The target is a bacterial peptidase A2 domain-containing protein, possibly just one domain of it: MGLVKVVADIGLNRDDLQEIEFLVDTGSFYTFLPADLAESMGIDFPVASRVIMADSREADIRVGVAYLRLQDREGGIMVAAMNVPMPLLGASALEILGLKVDPVSEVLEHSRPFGPWALVGLVAFADTQQDGSLREAKLE

The starting binder is a 116-residue nanobody: QLQLVESGGGLVQAGGSLRLSCTASGSAFAMGWFRQGPGKEREFVAYIYAFFTETYYADSVKGRFTISRDNAKNTLYLQMNSLKSEDTAVYYCAANDFGSVSPTVWGKGTRVTVSS

The site centres on a largely hydrophobic patch of target strands, including V47, V63 to Y67 and G76 to M78. Around it lie the target's polar N13 and R14, a helix bearing S92, E95 and I96, and a helical stretch near L119. Numbering runs sequentially along each chain and follows no antibody scheme. Every structure and outcome here comes from computation, and none from measurement.

## Round 1: N96→I

Q: Binder N96, at the start of CDR3, has no steady contact with the target. What does the substitution N96→I do?

A: The variant is predicted to bind far better and becomes the best design so far. The pose shifts, and binder I96 rests against target L122. Trading a polar amide for a branched hydrocarbon probably gives that leucine a compatible partner, letting both shed water.

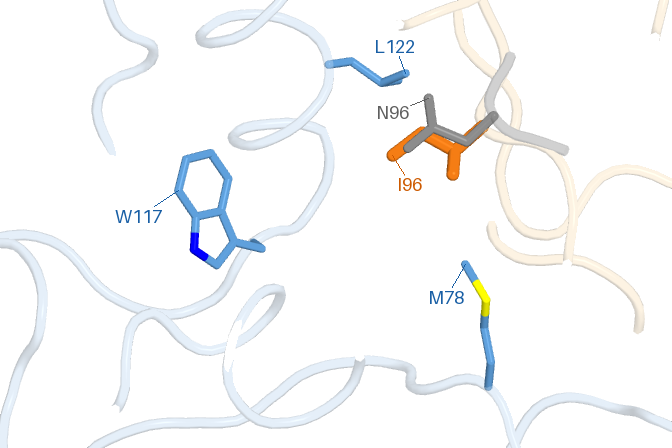
N96→I near target M78, W117 and L122, with the old side chain gray, the new one orange and target residues blue. In every panel, a dashed line is a polar contact in that particular model; the text goes by what most predictions agree on, which may be fewer bonds.

## Round 2: G32→M

Q: Binder G32 sits in the framework strand after CDR1 and makes no lasting target contact. How does G32→M fare?

A: It is predicted to bind worse, so glycine stays. In a shifted pose, binder M32, F44 and Y47 all meet target V120, while binder F51 trades target V47 for V65. The added bulk may push the binder out of a better fit, despite the new contacts.

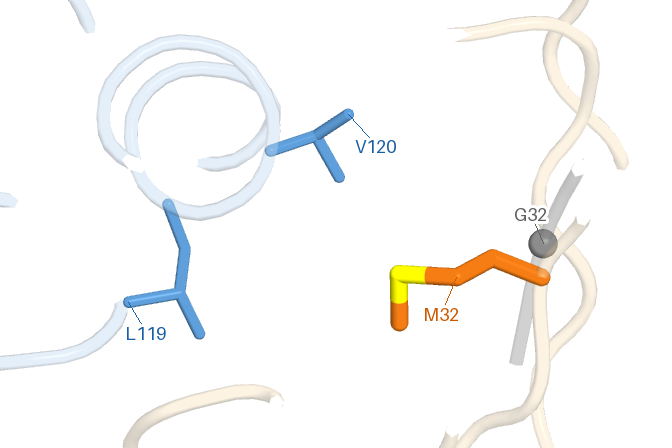
G32→M with target L119 and V120.

## Round 3: T104→I

Q: Late in CDR3, binder T104 lies against target L122 and hydrogen-bonds to its backbone. What follows from T104→I?

A: This design is predicted to bind far worse and is dropped. It cannot be placed reliably on the target. Isoleucine keeps threonine's branching but lacks its hydroxyl, so losing the hydrogen bond is a plausible cause.

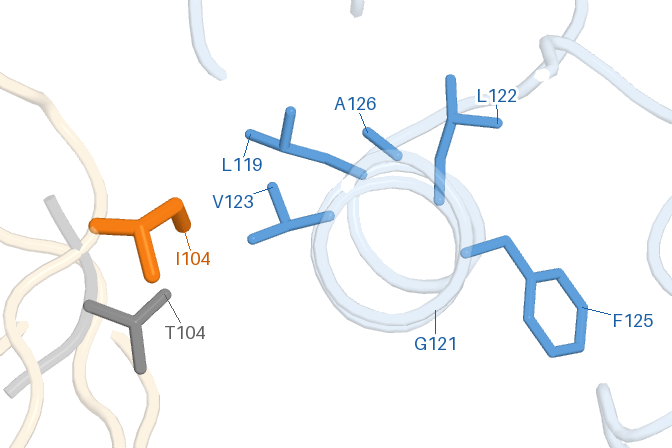
T104→I beside target L119, G121, L122 and V123.

## Round 4: I96→R

Q: Binder I96, carried forward from round 1, touches target L122. What happens when I96→R puts a long, charged side chain there?

A: Predicted binding is far worse, and isoleucine is kept. No dependable pose emerges. A charge is costly to bury without a partner, and the target's leucine probably offers arginine no compensation.

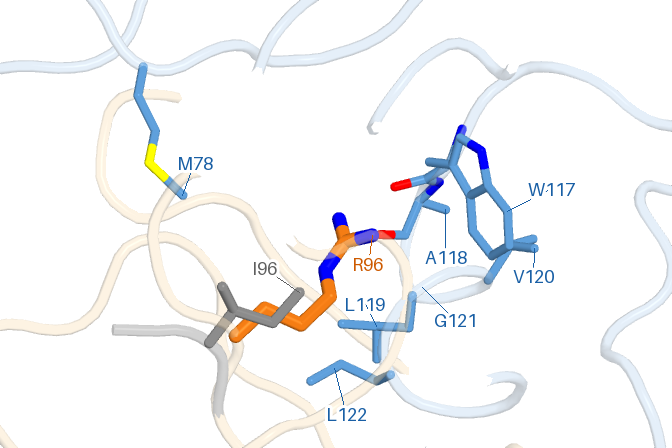
I96→R laid onto the earlier design's pose, near target M78, W117 and L122.

## Round 5: Y47→I

Q: At the edge of CDR2, binder Y47 leans on target L119. How does the aliphatic replacement Y47→I compare?

A: It is predicted to bind far worse, leaving tyrosine in place. With no trustworthy pose, there are no new contacts to interpret. Hydrophobicity alone seems insufficient here, and a short, branched side chain may fit poorly where a flat ring lay.

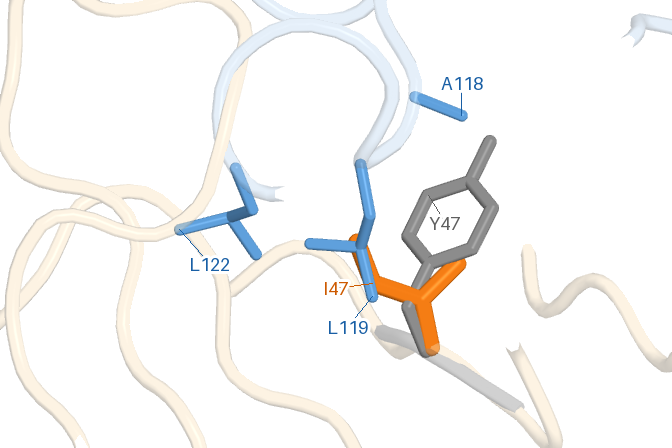
Y47→I laid onto the earlier design's pose, with target A118, L119 and L122.

## Round 6: Y47→D

Q: Y47→D replaces the same binder ring, next to target L119, with a small acid. What is the result?

A: The variant is predicted to bind worse than the best design so far and is set aside. Binder D47 still touches target L119 and hydrogen-bonds to its backbone. The pose moves, adding contacts with target W117, A118 and V120 but separating binder V101 from target S92 and E95. The polar bond may explain why aspartate costs less than isoleucine.

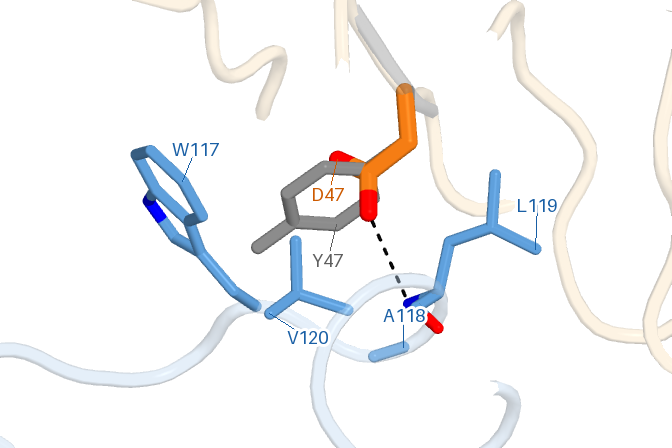
Y47→D with the old binder laid onto the new pose, near target W117 to V120.

## Round 7: T104→L

Q: Binder T104 meets target L122 through both packing and a backbone hydrogen bond. Where does T104→L lead?

A: With leucine, the binder is predicted to bind far worse, so threonine remains. The model finds no convincing placement. Two differently shaped hydrocarbons now give the same result, suggesting that the hydroxyl, the small size or both matter.

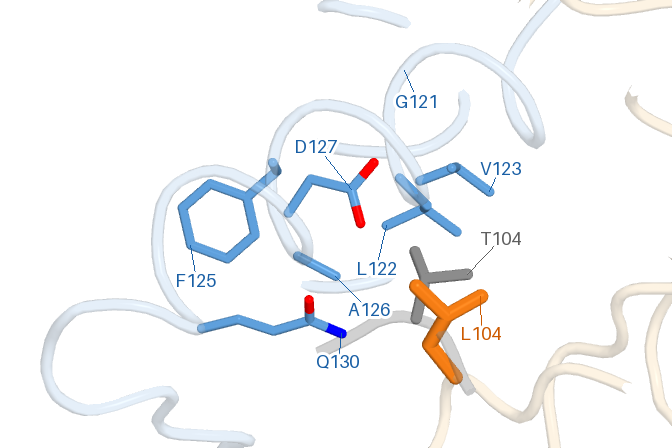
T104→L among target G121, L122, V123 and F125.

## Round 8: A30→L

Q: Binder A30, in CDR1, has no persistent contact with the target. What does the larger side chain of A30→L bring?

A: The design is predicted to bind far worse, and alanine is retained. Its pose is uncertain, so contacts do not explain the loss. Leucine might crowd the binder's own loops or displace the neighbouring binder F29.

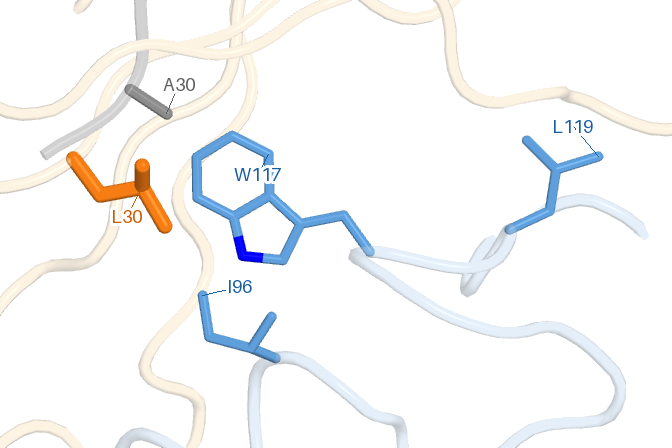
A30→L with target I96, W117 and L119.

## Round 9: F29→P

Q: Binder F29 reaches from CDR1 to target V65, G76, I77, M78 and I96. How does F29→P turn out?

A: It is predicted to bind far worse and is discarded, with no reliable pose to inspect. Proline removes a broad nonpolar surface and also constrains the backbone. Either effect could be responsible.

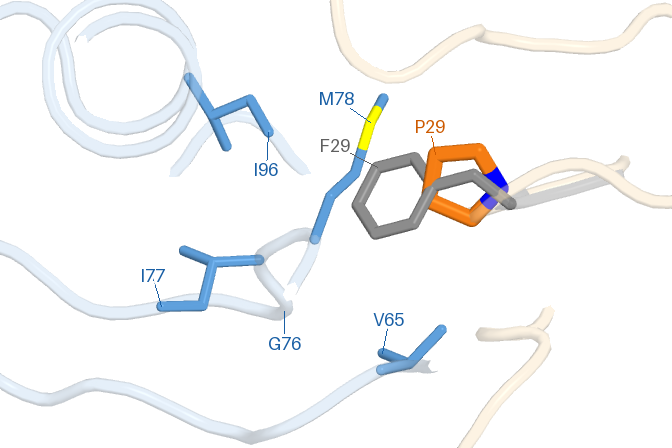
F29→P laid onto the earlier design's pose, by target V65, G76, I77, M78 and I96.

## Round 10: G32→D

Q: Binder G32 has neither a side chain nor a steady target partner. What comes of adding a charge with G32→D?

A: Binding is predicted to be worse, so glycine stays again. Binder D32 only grazes target L119 and V120. As the pose shifts, binder E54 reaches target Y67 and binder F51 moves from target V47 to V65. Methionine causes the same F51 exchange, which suggests that position 32 has little room, whatever the chemistry.

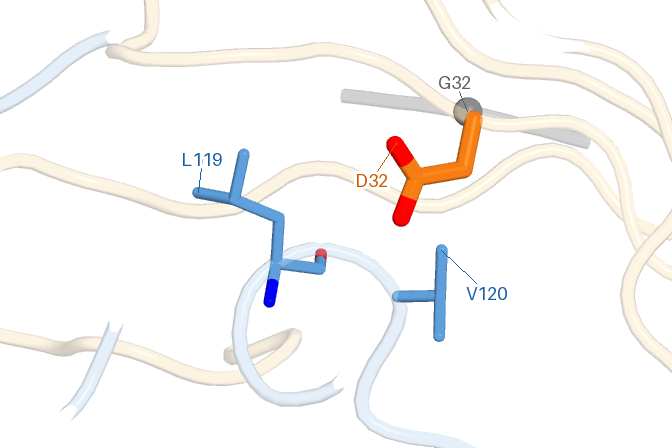
G32→D next to target L119 and V120.

## Round 11: F29→I

Q: The ring of binder F29 spans target V65, G76 to M78 and I96. What if F29→I supplies a smaller hydrophobic group?

A: This variant is predicted to bind far worse, and phenylalanine is kept. No clear binding arrangement is found. Taken with proline, the result suggests that this patch needs the ring's reach and flat face.

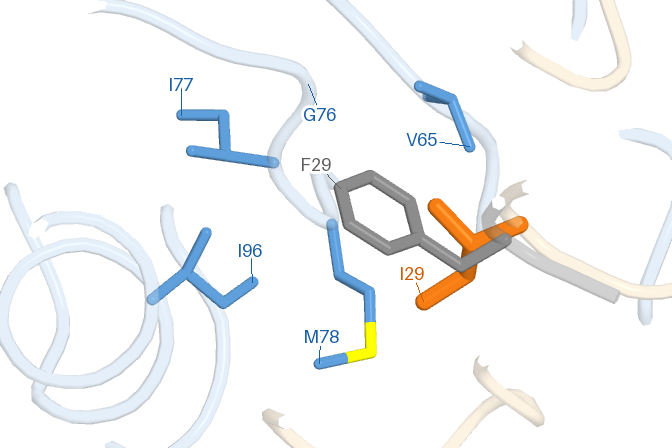
F29→I facing target V65, G76, I77, M78 and I96.

## Round 12: S100→W

Q: In CDR3, binder S100 brushes target F29 and M78. What is the effect of S100→W?

A: The tryptophan design is predicted to bind worse and is not carried forward. Binder W100 still only skims those two residues, while the pose shifts and binder F44 meets target W117. The large ring apparently finds no pocket to fill.

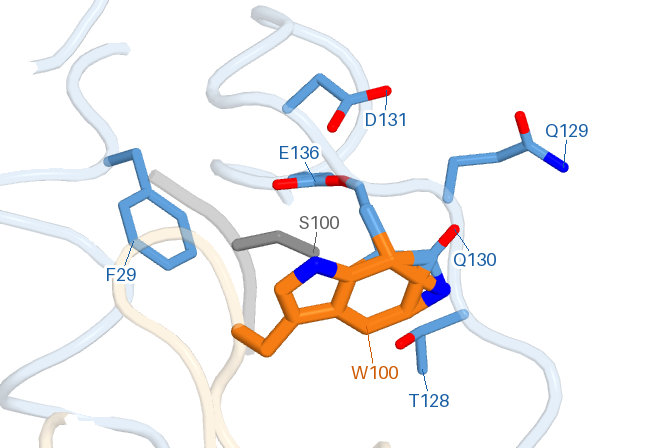
S100→W with target F29, T128 to D131 and E136.

## Round 13: I96→T

Q: Binder I96 sits against target L122. How does I96→T, which keeps the branching and adds a hydroxyl, perform?

A: It is predicted to bind worse, so isoleucine stays. Binder T96 loses target L122 and only lightly touches W117. Other contacts rearrange too, with binder F51 leaving target V47 for V65. Asparagine, arginine and threonine all trail isoleucine, consistent with a preference for nonpolar packing here.

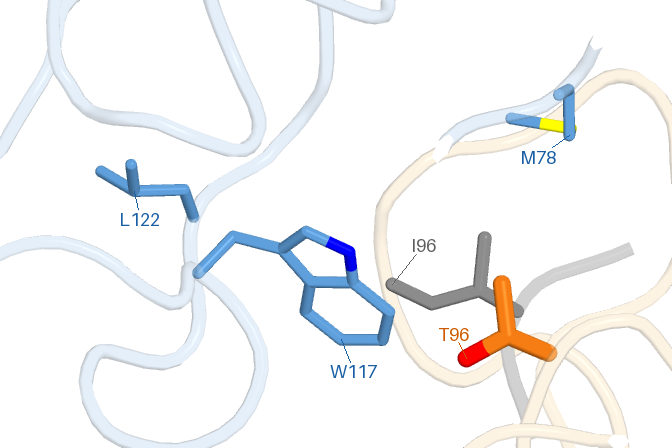
I96→T near target M78, W117 and L122.

## Round 14: Y49→N

Q: In CDR2, binder Y49 covers target G76 and hydrogen-bonds to its backbone. What does Y49→N, another side chain able to form hydrogen bonds, do?

A: The binder is predicted to bind far worse, and tyrosine is retained. Binder N49 scarcely reaches target G76 and the bond is gone, although the shifted pose adds contacts with target V65 and N13. Glycine leaves its backbone accessible to a flat ring, and asparagine is probably too short to take over.

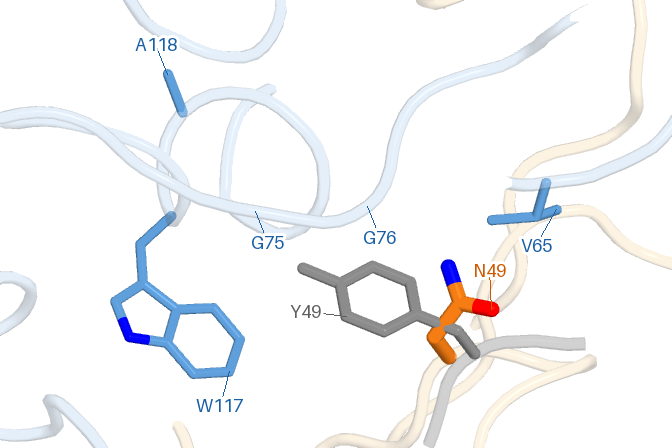
Y49→N by target V65, G75 and G76.

## Round 15: F52→L

Q: Binder F52, also in CDR2, lies across target V65, A66 and Y67. How does F52→L fare?

A: It is predicted to bind better and becomes the best design so far. Binder L52 keeps those partners and adds target L12. In the adjusted pose, binder E54 meets target N13 and Y67 and is no longer close to the like-charged target D15. A snugger fit, reduced repulsion or both may account for the gain.

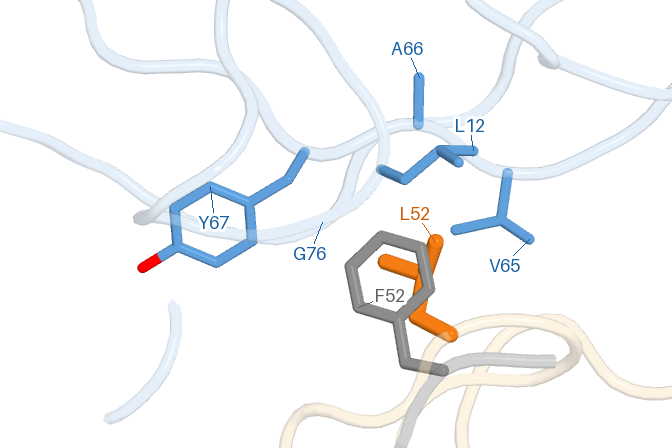
F52→L with target L12, V65, A66 and Y67.

## Round 16: F98→L

Q: Binder F98, in CDR3, contacts target V47, V63, G64, V65 and M78. What does the same exchange, F98→L, do here?

A: This time the variant is predicted to bind far worse, so phenylalanine remains. It has no well-defined pose. Leucine probably cannot cover the broad surface that the ring spans, so the value of a substitution depends on its surroundings.

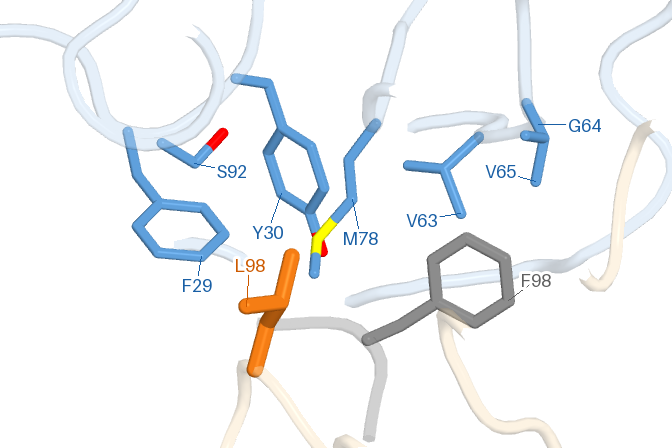
F98→L laid onto the earlier design's pose, near target V63, G64, V65 and M78.

## What the target asks of a binder

The best design overall carries N96→I/F52→L: QLQLVESGGGLVQAGGSLRLSCTASGSAFAMGWFRQGPGKEREFVAYIYAFLTETYYADSVKGRFTISRDNAKNTLYLQMNSLKSEDTAVYYCAAIDFGSVSPTVWGKGTRVTVSS

It is predicted to bind far better than the start, with moderate confidence in the modelled interface.

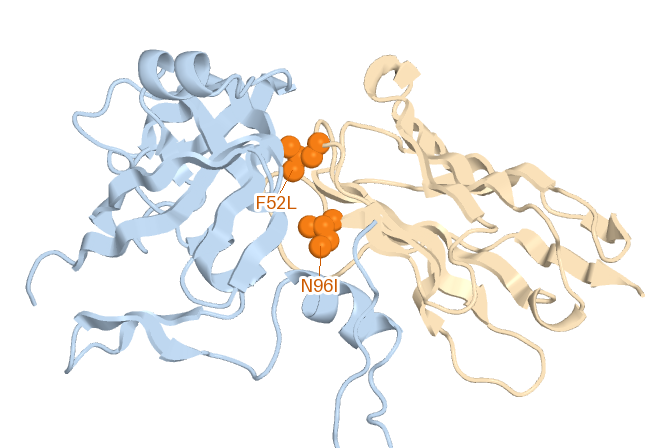
The whole final complex, with the target pale blue, the binder pale orange and side chains that differ from the start as orange spheres.

The predictions favor an aromatic core over the target's strands: binder F29 and F98 against target V65 and M78, and binder Y49 bonded to the backbone of target G76. Beside this core, leucine is preferred to phenylalanine at binder position 52. Binder F51 on target P46 and V47, binder E54 at the backbone of target R14, and binder V101 on the target helix bearing S92 extend the modelled interface, though no round varies them.

Elsewhere in the binder, the predictions favor nonpolar isoleucine at 96, tyrosine at 47 and small, hydroxyl-bearing threonine at 104. These meet target L119 or L122 in earlier poses, although those contacts do not stand out in the final model.

The changes to avoid are shrinking the binder's core rings, putting polarity or charge at 96, replacing threonine 104 with a larger hydrocarbon, and enlarging G32, A30 or S100. A small residue with little target contact does not necessarily mark space to fill.